# Nanobody mutations at the interface with a Clostridium DUF3168 protein

The target is a DUF3168 domain-containing protein from Clostridium.

Target sequence: MQDNTEIFTILNAIASTEYQYPQSLVTASTNGQGVPADFFPVISYFDSNHNAMQYQDGKSIIEDIEYTVDVWERANPNTGELISIYSNVDKALRDNGYRRITFANLYETVTQINHYSMRYKKAFEET

Starting nanobody, numbered sequentially along the chain: QVQLQESGGGLVQPGGSLRLSCAASGTANLKYGAGWYRQAPGKERELVASINYNGYTKYAESVEGRFTISRDNVKNTLYLQMNSLKPEDTAMYYCRDYFTRSWGQGTQVTVSS

Predicted starting complex, target first:
């Protein structure tokens, strides 16, 4: 059974734990103005689908796991600085065998937040 | 108001154990992520252990295998179980709530023979 230890390790090297949040919390926070000035960039990830079991020699099961990865970026309202990590996230995942399925560059005009929504698949062998 | 209250520090002999607690109240919500940090005199504050919203943990290399971070989301409380303590673990230990970016007041841990 595959857990999320690998993707956590990859992403934690780019965005340490204090910048990792569930998607629902980020959405709720971006609708309000109560977040700290240094809240962004933030990242959310989860395994959104477990697809297509394949057998090799009848003894192994290959599980193709889909991941939804979101990155939100906004300029610091006090300093004007924008820290951008989405391309590093994408490269780190692709370099580690995560195949990118979709990439959406969303801009939230009301909150002025850059929202990068990405989906990846990776096959894992389970026994 | 955000309030983080650490406890469980103290004086202990090398090889001993301590369990730190951090009770969160107000707008703090440790289920979204939290961490333990420490600062020895004359040194910068460093991460000891963190836990993200999915429950995945990261440890400083110097404490991995000896320390365990955990939390109780019902009690809104963060813990650090510290085993096999060494003199170099002597520091002020701080809790941080990642949801509010808030710090606790700290609890002193002293490991001496």
């Amino acid at each position: 059974m595959q857990d999320n230890t690998e993707i956590f390790t990859i992403l934690n090297a780019i965005a340490s734990t204090e910048y990792q949040y569930p998607q629902s919390l980020v959405t709720a926070s971006t609708n309000g103005q109560g977040v700290p000035a240094d809240f962004f960039p933030v990242i959310s990830y989860f395994d959104s689908n477990h697809n297509a079991m394949q057998y090799q020699d009848g003894k192994s099961i290959i599980e193709d796991i889909e991941y939804t990865v979101d990155v939100w970026e906004r300029a610091n309202p006090n300093t004007g600085e924008l820290i951008s990590i989405y391309s590093n996230v994408d490269k780190a995942l692709r370099d580690n065998g995560y195949r990118r399925i979709t990439f959406a560059n969303l801009y939230e005009t009301v909150t002025q937040i850059n929202h990068y929504s990405m989906r990846y698949k990776k096959a894992f062998e389970e026994t | 108001q955000v309030q983080l209250q650490e406890s469980g520090g103290g004086l202990v002999q090398p090889g001993g154990s301590l369990r730190l607690s951090c009770a969160a109240s107000g707008t703090a919500n440790l289920k979204y992520g939290a961490g333990w940090y420490r600062q020895a005199p004359g040194k910068e504050r460093e991460l000891v252990a963190s836990i993200n919203y999915n429950g995945y943990t990261k440890y400083a290399e110097s404490v991995e295998g000896r320390f365990t971070i955990s939390r109780d989301n019902v009690k809104n409380t963060l813990y650090l179980q510290m085993n096999s303590l060494k003199p170099e673990d002597t520091a002020m230990y701080y809790c941080r709530d990642y949801f509010t970016r808030s710090w606790g007041q700290g609890t002193q841990v002293t490991v001496s023979s």

All structures and binding outcomes here are computed estimates, and none has been measured.

## The CDR2 and CDR3 loops

Binder Thr57, in CDR2, only grazes Phe8 on a target helix. Does p.Thr57Ser bring about stronger predicted binding than that of its parent, the starting design?

Result: No; predicted binding about matches the parent's. Ser57 grazes target Phe8 too, so threonine's extra methyl group probably contributes little. Only a variant that improves on the parent replaces it, so Thr57 stays.

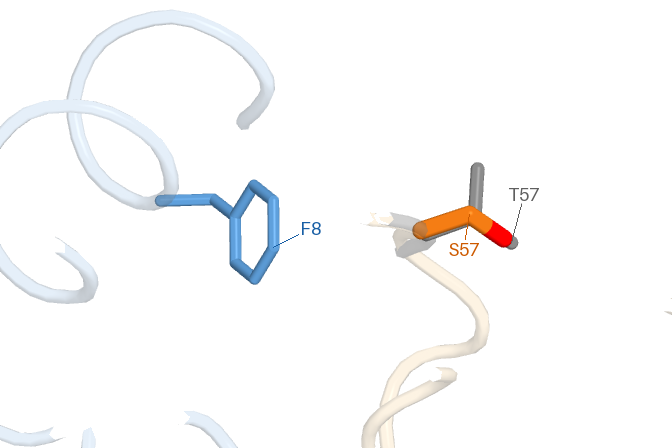
The p.Thr57Ser mutation beside target Phe8, with the old side chain gray, the new one orange and the target blue. In every panel, a dashed line is a polar contact in that particular model; the text counts only contacts that most of the models share.

Binder Tyr53, in CDR2, rests against target Gln20, Tyr21 and Pro22 and hydrogen-bonds to the backbone of target Tyr45. Binder Tyr98, in CDR3, lies against target Thr17 and Glu18, and its backbone bonds to target Tyr21. Does p.Tyr53Phe/p.Tyr98Arg leave predicted binding intact?

Result: No, it severely impairs predicted binding, and no reliable bound arrangement emerges. Phenylalanine lacks tyrosine's hydroxyl, while arginine replaces a ring with a flexible, charged chain. Either change could be responsible.

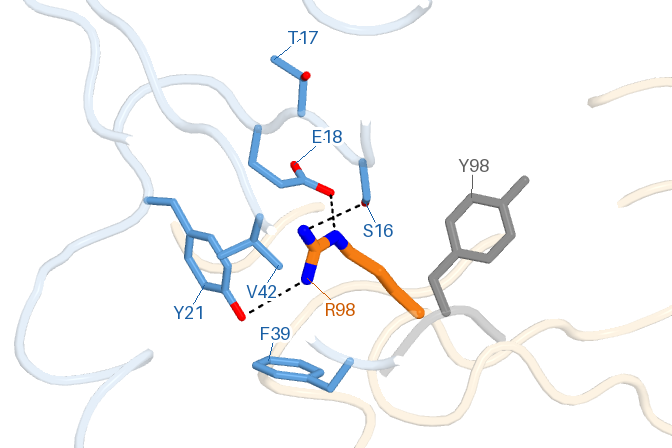
The p.Tyr98Arg mutation with target Thr17, Glu18, Tyr21 and Phe39.

Binder Tyr56, in CDR2, touches target Asn4, Thr5 and Phe8 and hydrogen-bonds to the Asn4 backbone. Does p.Tyr56Thr/p.Tyr98Met, which also replaces the ring against target Thr17 and Glu18, reduce predicted binding?

Result: Yes, it reduces predicted binding sharply, leaving the binder's placement uncertain. Losing both aromatic rings plausibly removes much packing surface, although their separate costs are unknown.

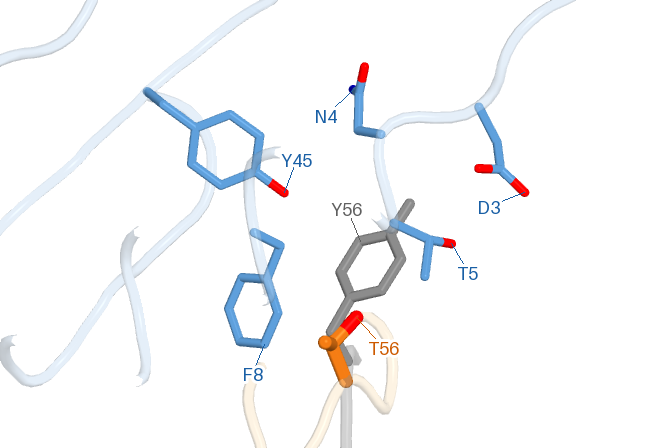
The p.Tyr56Thr mutation with target Asn4, Thr5, Phe8 and Tyr45.

## Around target Tyr21, Pro22 and Leu25

Binder Tyr32, in CDR1, leans on target Pro22 and Leu25. With p.Tyr32Asp, would the binder be expected to hold the target more firmly?

Result: Yes, a firmer hold is predicted, and this variant becomes the parent. Asp32 keeps only the Leu25 contact. Elsewhere, binder Tyr98 gains packing against target Tyr21, binder Phe99 reaches target Tyr21 and Phe39, and binder Arg101 leaves target Tyr19. A smaller residue in CDR1 may let CDR3 settle closer to the target.

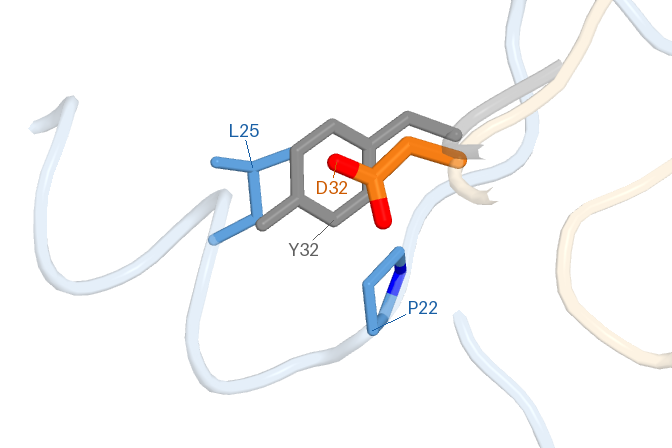
The p.Tyr32Asp mutation beside target Pro22 and Leu25.

In this parent, Arg101 of CDR3 hydrogen-bonds to target Tyr21 and the backbone of target Glu18, and touches target Pro36. Weaker or stronger in prediction: the binder with p.Arg101Phe?

Result: Much weaker, as computed, with no dependable model of the complex. A phenyl ring cannot donate arginine's hydrogen bonds, and losing the positive charge may also matter near the acidic target residues Glu18 and Asp38.

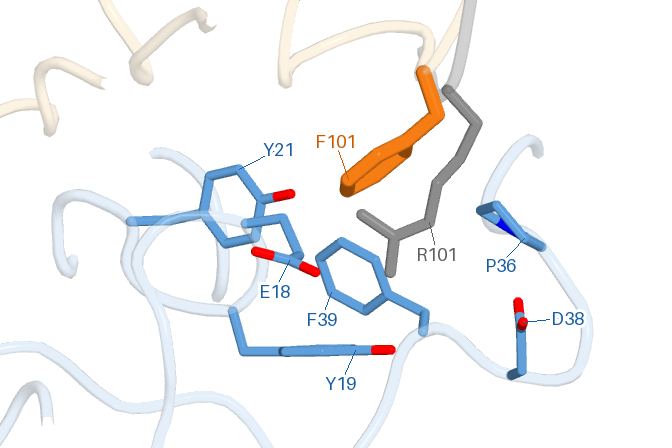
The p.Arg101Phe variant overlaid on the parent's pose, with target Glu18, Tyr21, Pro36 and Asp38.

Binder Tyr53 still bridges the target's Gln20 to Pro22 loop and the strand backbone at target Tyr45. Does p.Tyr53Leu bring about stronger predicted binding than the parent's?

Result: No, predicted binding weakens greatly, and the binder cannot be placed reliably. Leucine is hydrophobic but has neither a flat ring nor a hydroxyl, so it probably cannot join the loop to the strand.

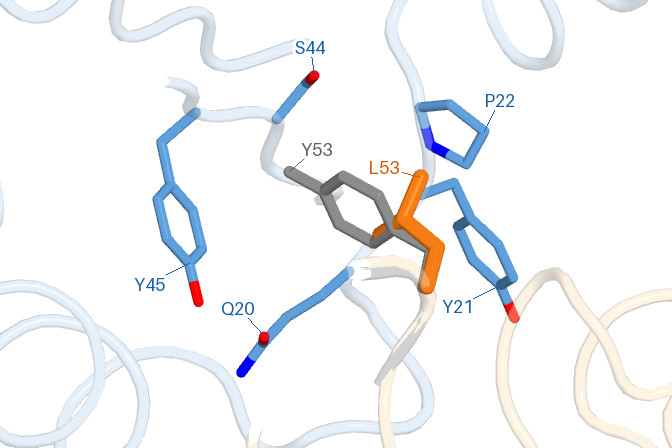
The p.Tyr53Leu variant overlaid on the parent's pose, with target Gln20, Tyr21, Pro22 and Tyr45.

## Target Phe8 and the Thr17 to Pro22 loop

Binder Tyr56 covers target Asn4, Thr5 and Phe8, while binder Tyr98 covers target Thr17, Glu18 and Tyr21. Does p.Tyr56Ile/p.Tyr98Phe leave predicted binding intact?

Result: No, predicted binding is badly impaired. Ile56 touches only Phe8 and loses the hydrogen bond to the Asn4 backbone, and binder Asn52 slips off Phe8. Phe98 keeps its backbone bond to Tyr21 but no longer packs against that residue. Thinner contact at either site could explain the drop.

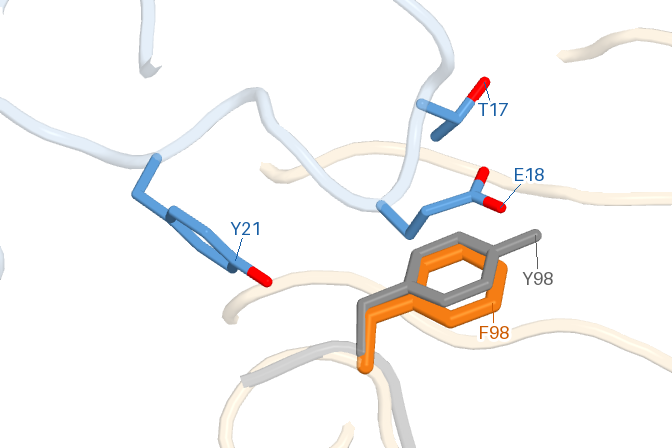
The p.Tyr98Phe mutation with target Thr17, Glu18 and Tyr21.

Does p.Tyr98Trp alone, which enlarges the binder ring lying against target Thr17, Glu18 and Tyr21, reduce predicted binding?

Result: Yes, predicted binding falls steeply, and no convincing complex appears. Being aromatic is apparently not enough here. The bulkier indole may fit this stretch of loop poorly, and it lacks tyrosine's hydroxyl.

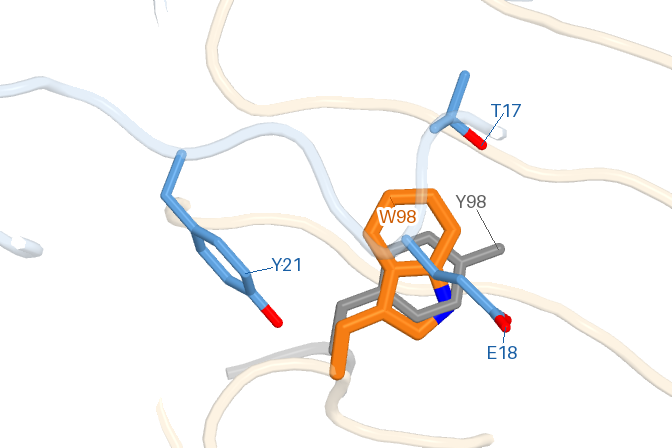
The p.Tyr98Trp mutation with target Thr17, Glu18 and Tyr21.

Binder Tyr53 spans target Gln20, Tyr21 and Pro22 and bonds to the target's Tyr45 backbone. With p.Tyr53Ser, would the binder be expected to hold on more firmly?

Result: No, the predicted hold is far looser, and the binding geometry is unresolved. Serine keeps a hydroxyl, but it is probably too short to reach the strand and offers the loop little surface.

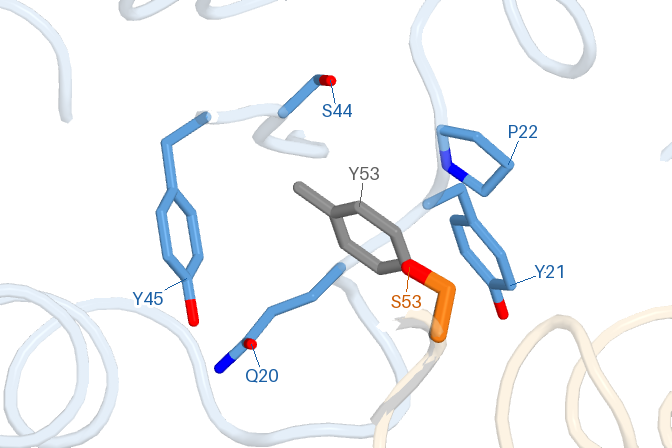
The p.Tyr53Ser variant overlaid on the parent's pose, with target Gln20, Tyr21, Pro22 and Tyr45.

## The target's helices and the Tyr45 strand

Binder Lys58, in CDR2, brushes target Phe8 and Asn12, and binder Phe99 sits against target Tyr21, Leu25, Ser29 and Phe39. Weaker or stronger in prediction: the binder with p.Lys58Ala/p.Phe99Trp?

Result: Stronger, as computed, and both mutations join Asp32 in the parent. Ala58 now packs against Phe8, while Trp99 keeps the same, largely hydrophobic, partners. Target Glu18 gains a hydrogen bond from binder Tyr37 and a salt bridge with binder Arg96, and binder Asn52 reaches target Thr17. The compact methyl group and the broader ring may both improve packing, but this variant cannot separate them.

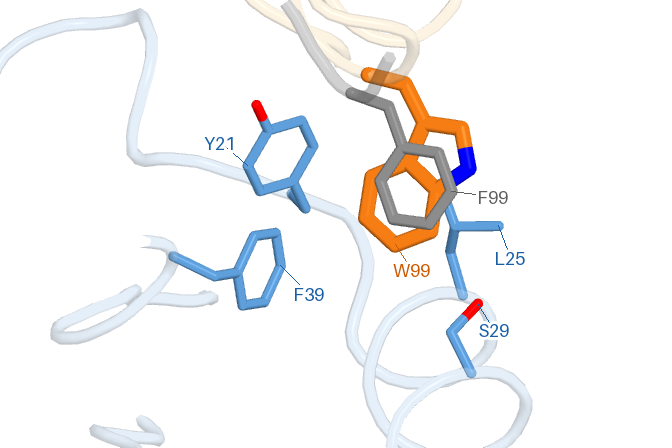
The p.Phe99Trp mutation among target Tyr21, Leu25, Ser29 and Phe39.

Binder Asn52, in CDR2, touches target Phe8 and Thr17 and hydrogen-bonds to target Gln20 and Tyr45. Does p.Asn52Leu bring about stronger predicted binding than the new parent's?

Result: No, predicted binding weakens drastically, without a trustworthy bound structure. Leucine is close to asparagine in size, but its side chain cannot hydrogen-bond, which suggests that the amide's polar links matter.

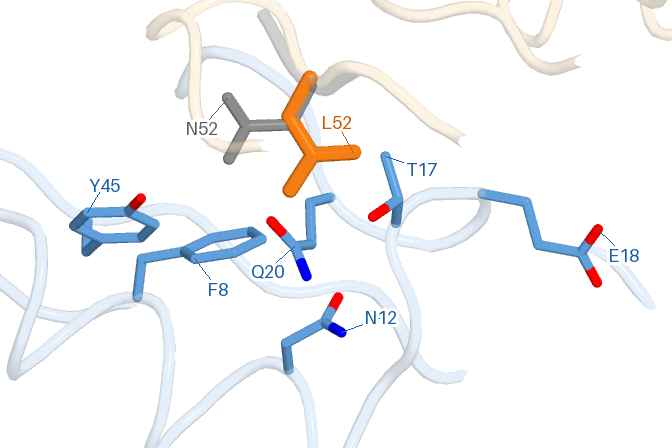
The p.Asn52Leu variant overlaid on the parent's pose, with target Phe8, Thr17, Gln20 and Tyr45.

Binder Asp32 touches target Leu25, and binder Tyr53 links the target's Gln20 to Pro22 loop with its Tyr45 backbone. Does p.Asp32Arg/p.Tyr53Ala leave predicted binding intact?

Result: No, predicted binding suffers heavily, and the binder finds no well-defined position. Removing the tyrosine could be enough, judging by the leucine and serine variants, so the effect of reversing the charge at binder position 32 remains unknown.

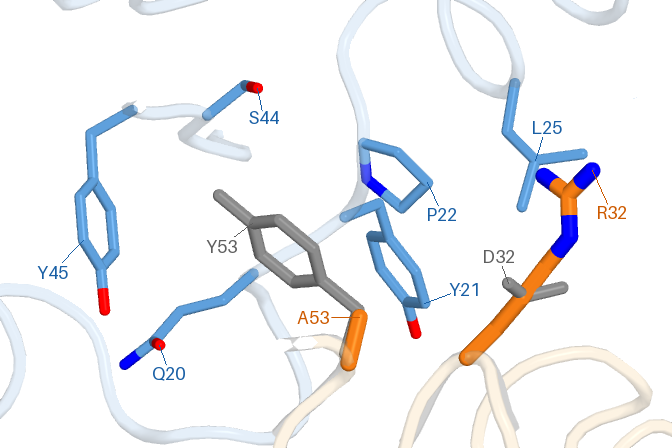
The p.Asp32Arg/p.Tyr53Ala variant overlaid on the parent's pose, with target Gln20, Pro22, Leu25 and Tyr45.

Binder Asn52 hydrogen-bonds to target Gln20 and Tyr45, whereas binder Asn54 only skims that tyrosine. Does p.Asn52Asp/p.Asn54Lys reduce predicted binding?

Result: Yes, the predicted loss is large, and the complex is too uncertain to show new contacts. Aspartate keeps asparagine's shape but trades a hydrogen-bond donor for a charge, which may be costly within an interface. The long, charged lysine could also contribute.

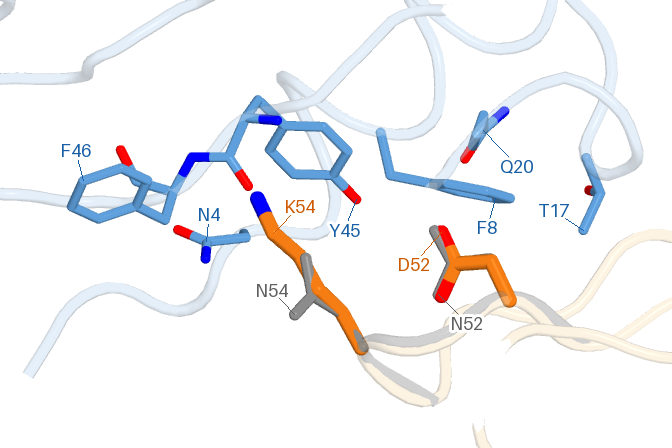
The p.Asn52Asp/p.Asn54Lys variant overlaid on the parent's pose, with target Phe8, Thr17, Gln20 and Tyr45.

## Around target Leu25

Binder Tyr98 lies along target Thr17, Glu18 and Tyr21, and binder Trp99 meets target Tyr21, Leu25, Ser29 and Phe39. With p.Tyr98Leu/p.Trp99Gly, would a firmer hold be expected?

Result: No, a less firm hold is predicted. Leu98 keeps Thr17 and Glu18 but loses both packing and the backbone bond with Tyr21, and Gly99 scarcely reaches Leu25. Binder Arg101 leaves target Pro36 for Tyr21 and Phe39, while binder Tyr37 packs against Glu18. These shifts may partly offset the missing rings.

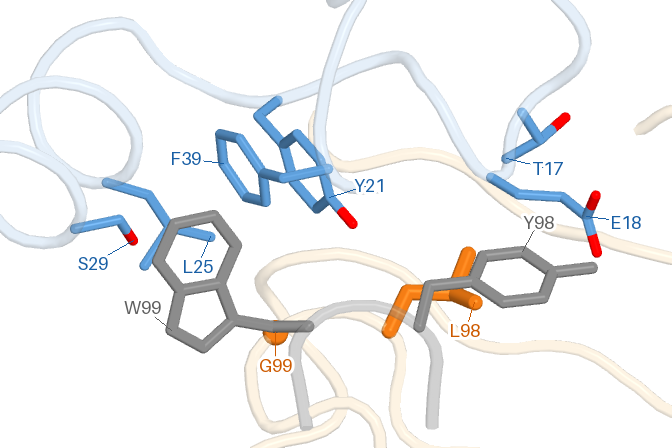
The p.Tyr98Leu/p.Trp99Gly mutations with target Thr17, Glu18, Tyr21, Leu25 and Phe39.

Binder Asp32 rests on target Leu25, and binder Asn54 makes glancing contact with target Tyr45. Weaker or stronger in prediction: the binder with p.Asp32Gln/p.Asn54Thr?

Result: Weaker, as computed. Both new residues keep the old contacts, so the local picture does not explain the decline. The salt bridge between binder Arg96 and target Glu18 disappears, though its importance is uncertain.

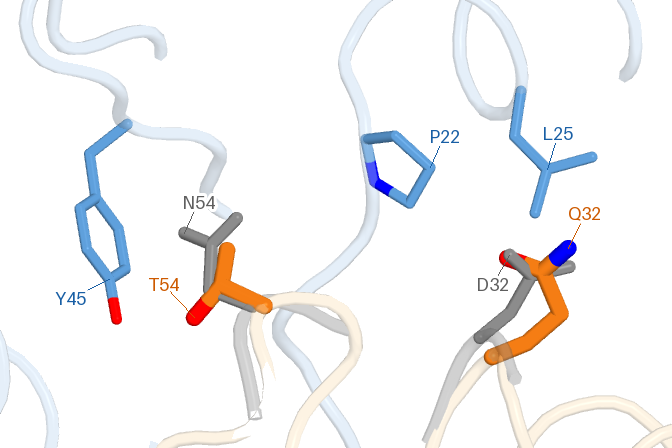
The p.Asp32Gln/p.Asn54Thr mutations with target Pro22, Leu25 and Tyr45.

## The target's N-terminal segment

Binder Tyr56 lies against target Asn4, Thr5 and Phe8 and bonds to the Asn4 backbone. Does p.Tyr56His bring about stronger predicted binding than the parent's?

Result: Yes, stronger binding is predicted, and His56 is carried forward. It still touches Asn4 and Phe8, hydrogen-bonds to the backbone of target Asp3, and both packs against and bonds to target Tyr45. Binder Asn54 also settles against Tyr45. The smaller ring, with its two nitrogens, seems suited to linking the N-terminal segment with the strand. The gain comes even though binder Tyr37 and Arg96 lose their links to target Glu18 and binder Asn52 leaves target Thr17.

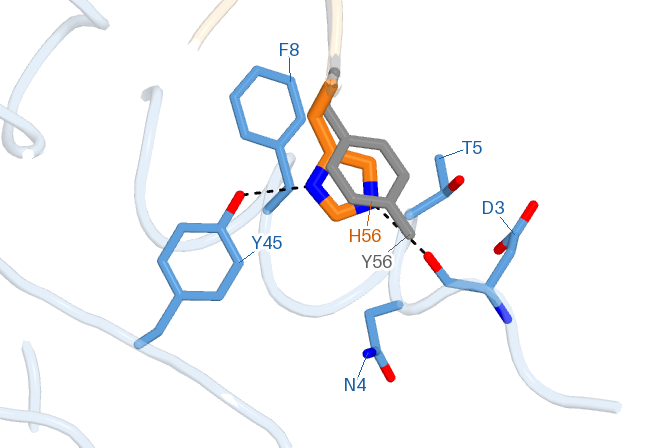
The p.Tyr56His mutation with target Asp3, Asn4, Phe8 and Tyr45.

## The binder rings around target Tyr21

Does p.Tyr98Lys, which replaces the binder ring against target Thr17, Glu18 and Tyr21 with a positively charged chain, reduce predicted binding?

Result: Yes, it reduces predicted binding greatly. Lys98 hydrogen-bonds to Thr17, touches Glu18 and keeps the backbone bond to Tyr21, but forms no salt bridge. The new hydrogen bond apparently cannot make up for the lost ring packing against Thr17 and Tyr21.

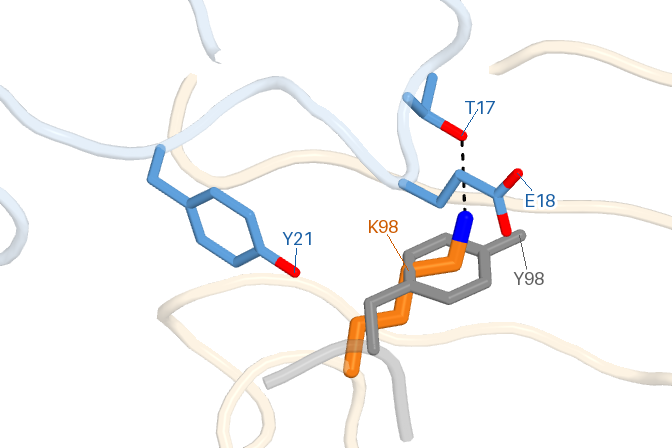
The p.Tyr98Lys mutation with target Thr17, Glu18 and Tyr21.

Binder Trp99 covers target Tyr21, Leu25, Ser29 and Phe39. Does p.Trp99Tyr leave predicted binding intact?

Result: No, it impairs predicted binding. Tyr99 retains only Leu25, and the restored links from binder Tyr37 and Arg96 to target Glu18 do not compensate. Phenylalanine reached the whole patch in an earlier parent, so the trouble may be tyrosine's polar hydroxyl as much as its smaller ring.

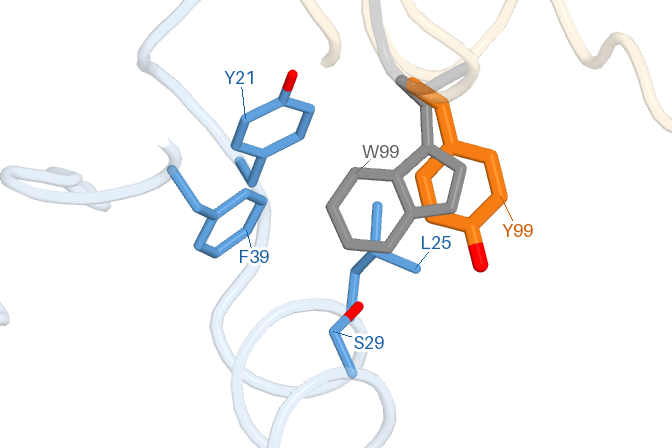
The p.Trp99Tyr mutation among target Tyr21, Leu25, Ser29 and Phe39.

Binder Tyr53 rests on target Gln20, Tyr21 and Pro22, binder Asn54 rests on target Tyr45, and both now bond to the Tyr45 backbone. With p.Tyr53Lys/p.Asn54Met, would the binder be expected to hold on more firmly?

Result: No, the predicted hold is far weaker, with no credible placement on the target. Two flexible chains probably cannot reproduce the ring packing and the bonds to the strand, though the share due to Met54 is unknown.

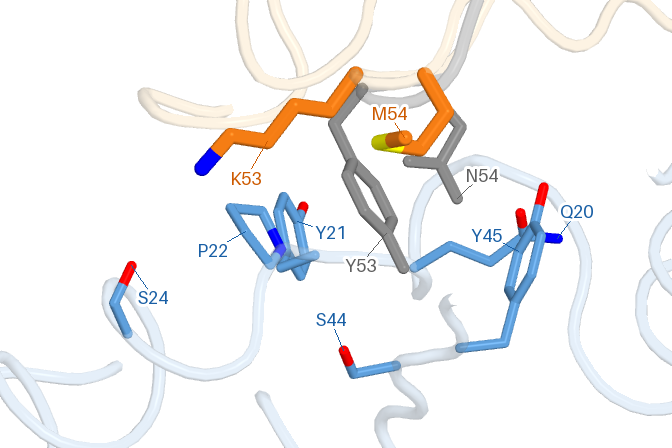
The p.Tyr53Lys/p.Asn54Met variant overlaid on the parent's pose, with target Gln20, Tyr21, Pro22 and Tyr45.

## The whole interface

The best design carries p.Tyr32Asp/p.Tyr56His/p.Lys58Ala/p.Phe99Trp. It is predicted to bind far better than the starting nanobody, and its interface is modelled with confidence.

Final sequence: QVQLQESGGGLVQPGGSLRLSCAASGTANLKDGAGWYRQAPGKERELVASINYNGHTAYAESVEGRFTISRDNVKNTLYLQMNSLKPEDTAMYYCRDYWTRSWGQGTQVTVSS

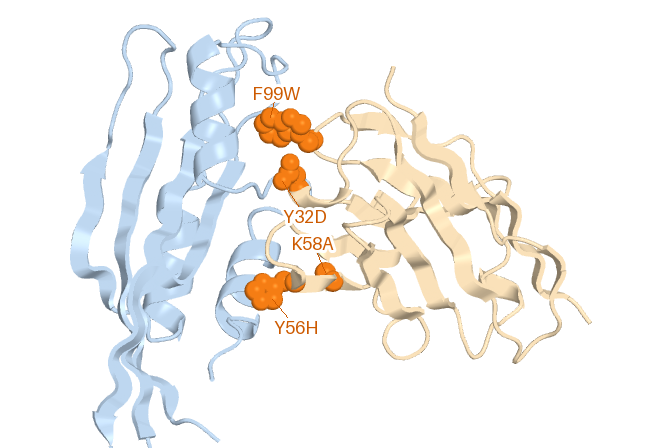
The final complex, with the target pale blue, the binder pale orange and the side chains that differ from the start as orange spheres.

What does this target want from a binder? The predictions favor an interface carried by CDR2 and CDR3. In CDR2, they favor a neutral amide at Asn52 for bonding to target Gln20 and Tyr45, and a tyrosine at position 53 to span the target's loop and strand. Histidine does best among the residues tried at binder position 56, and it joins binder Asn54 in engaging target Tyr45.

In CDR3, they favor Tyr98 against target Thr17, Glu18 and Tyr21, a broad hydrophobic ring such as Trp99 over target Leu25 and Phe39, and a positive hydrogen-bond donor at Arg101, which forms a salt bridge with target Asp38 in the final model. Shorter side chains suit other sites: binder Asp32 beside target Leu25 and possibly binder Ala58, never tested alone, beside target Phe8. Binder position 57 accepts threonine or serine.

The predictions argue against replacing binder Tyr53 or Tyr98, giving up hydrogen bonds for hydrophobic side chains at binder positions 52 and 101, and exchanging binder Trp99 for tyrosine.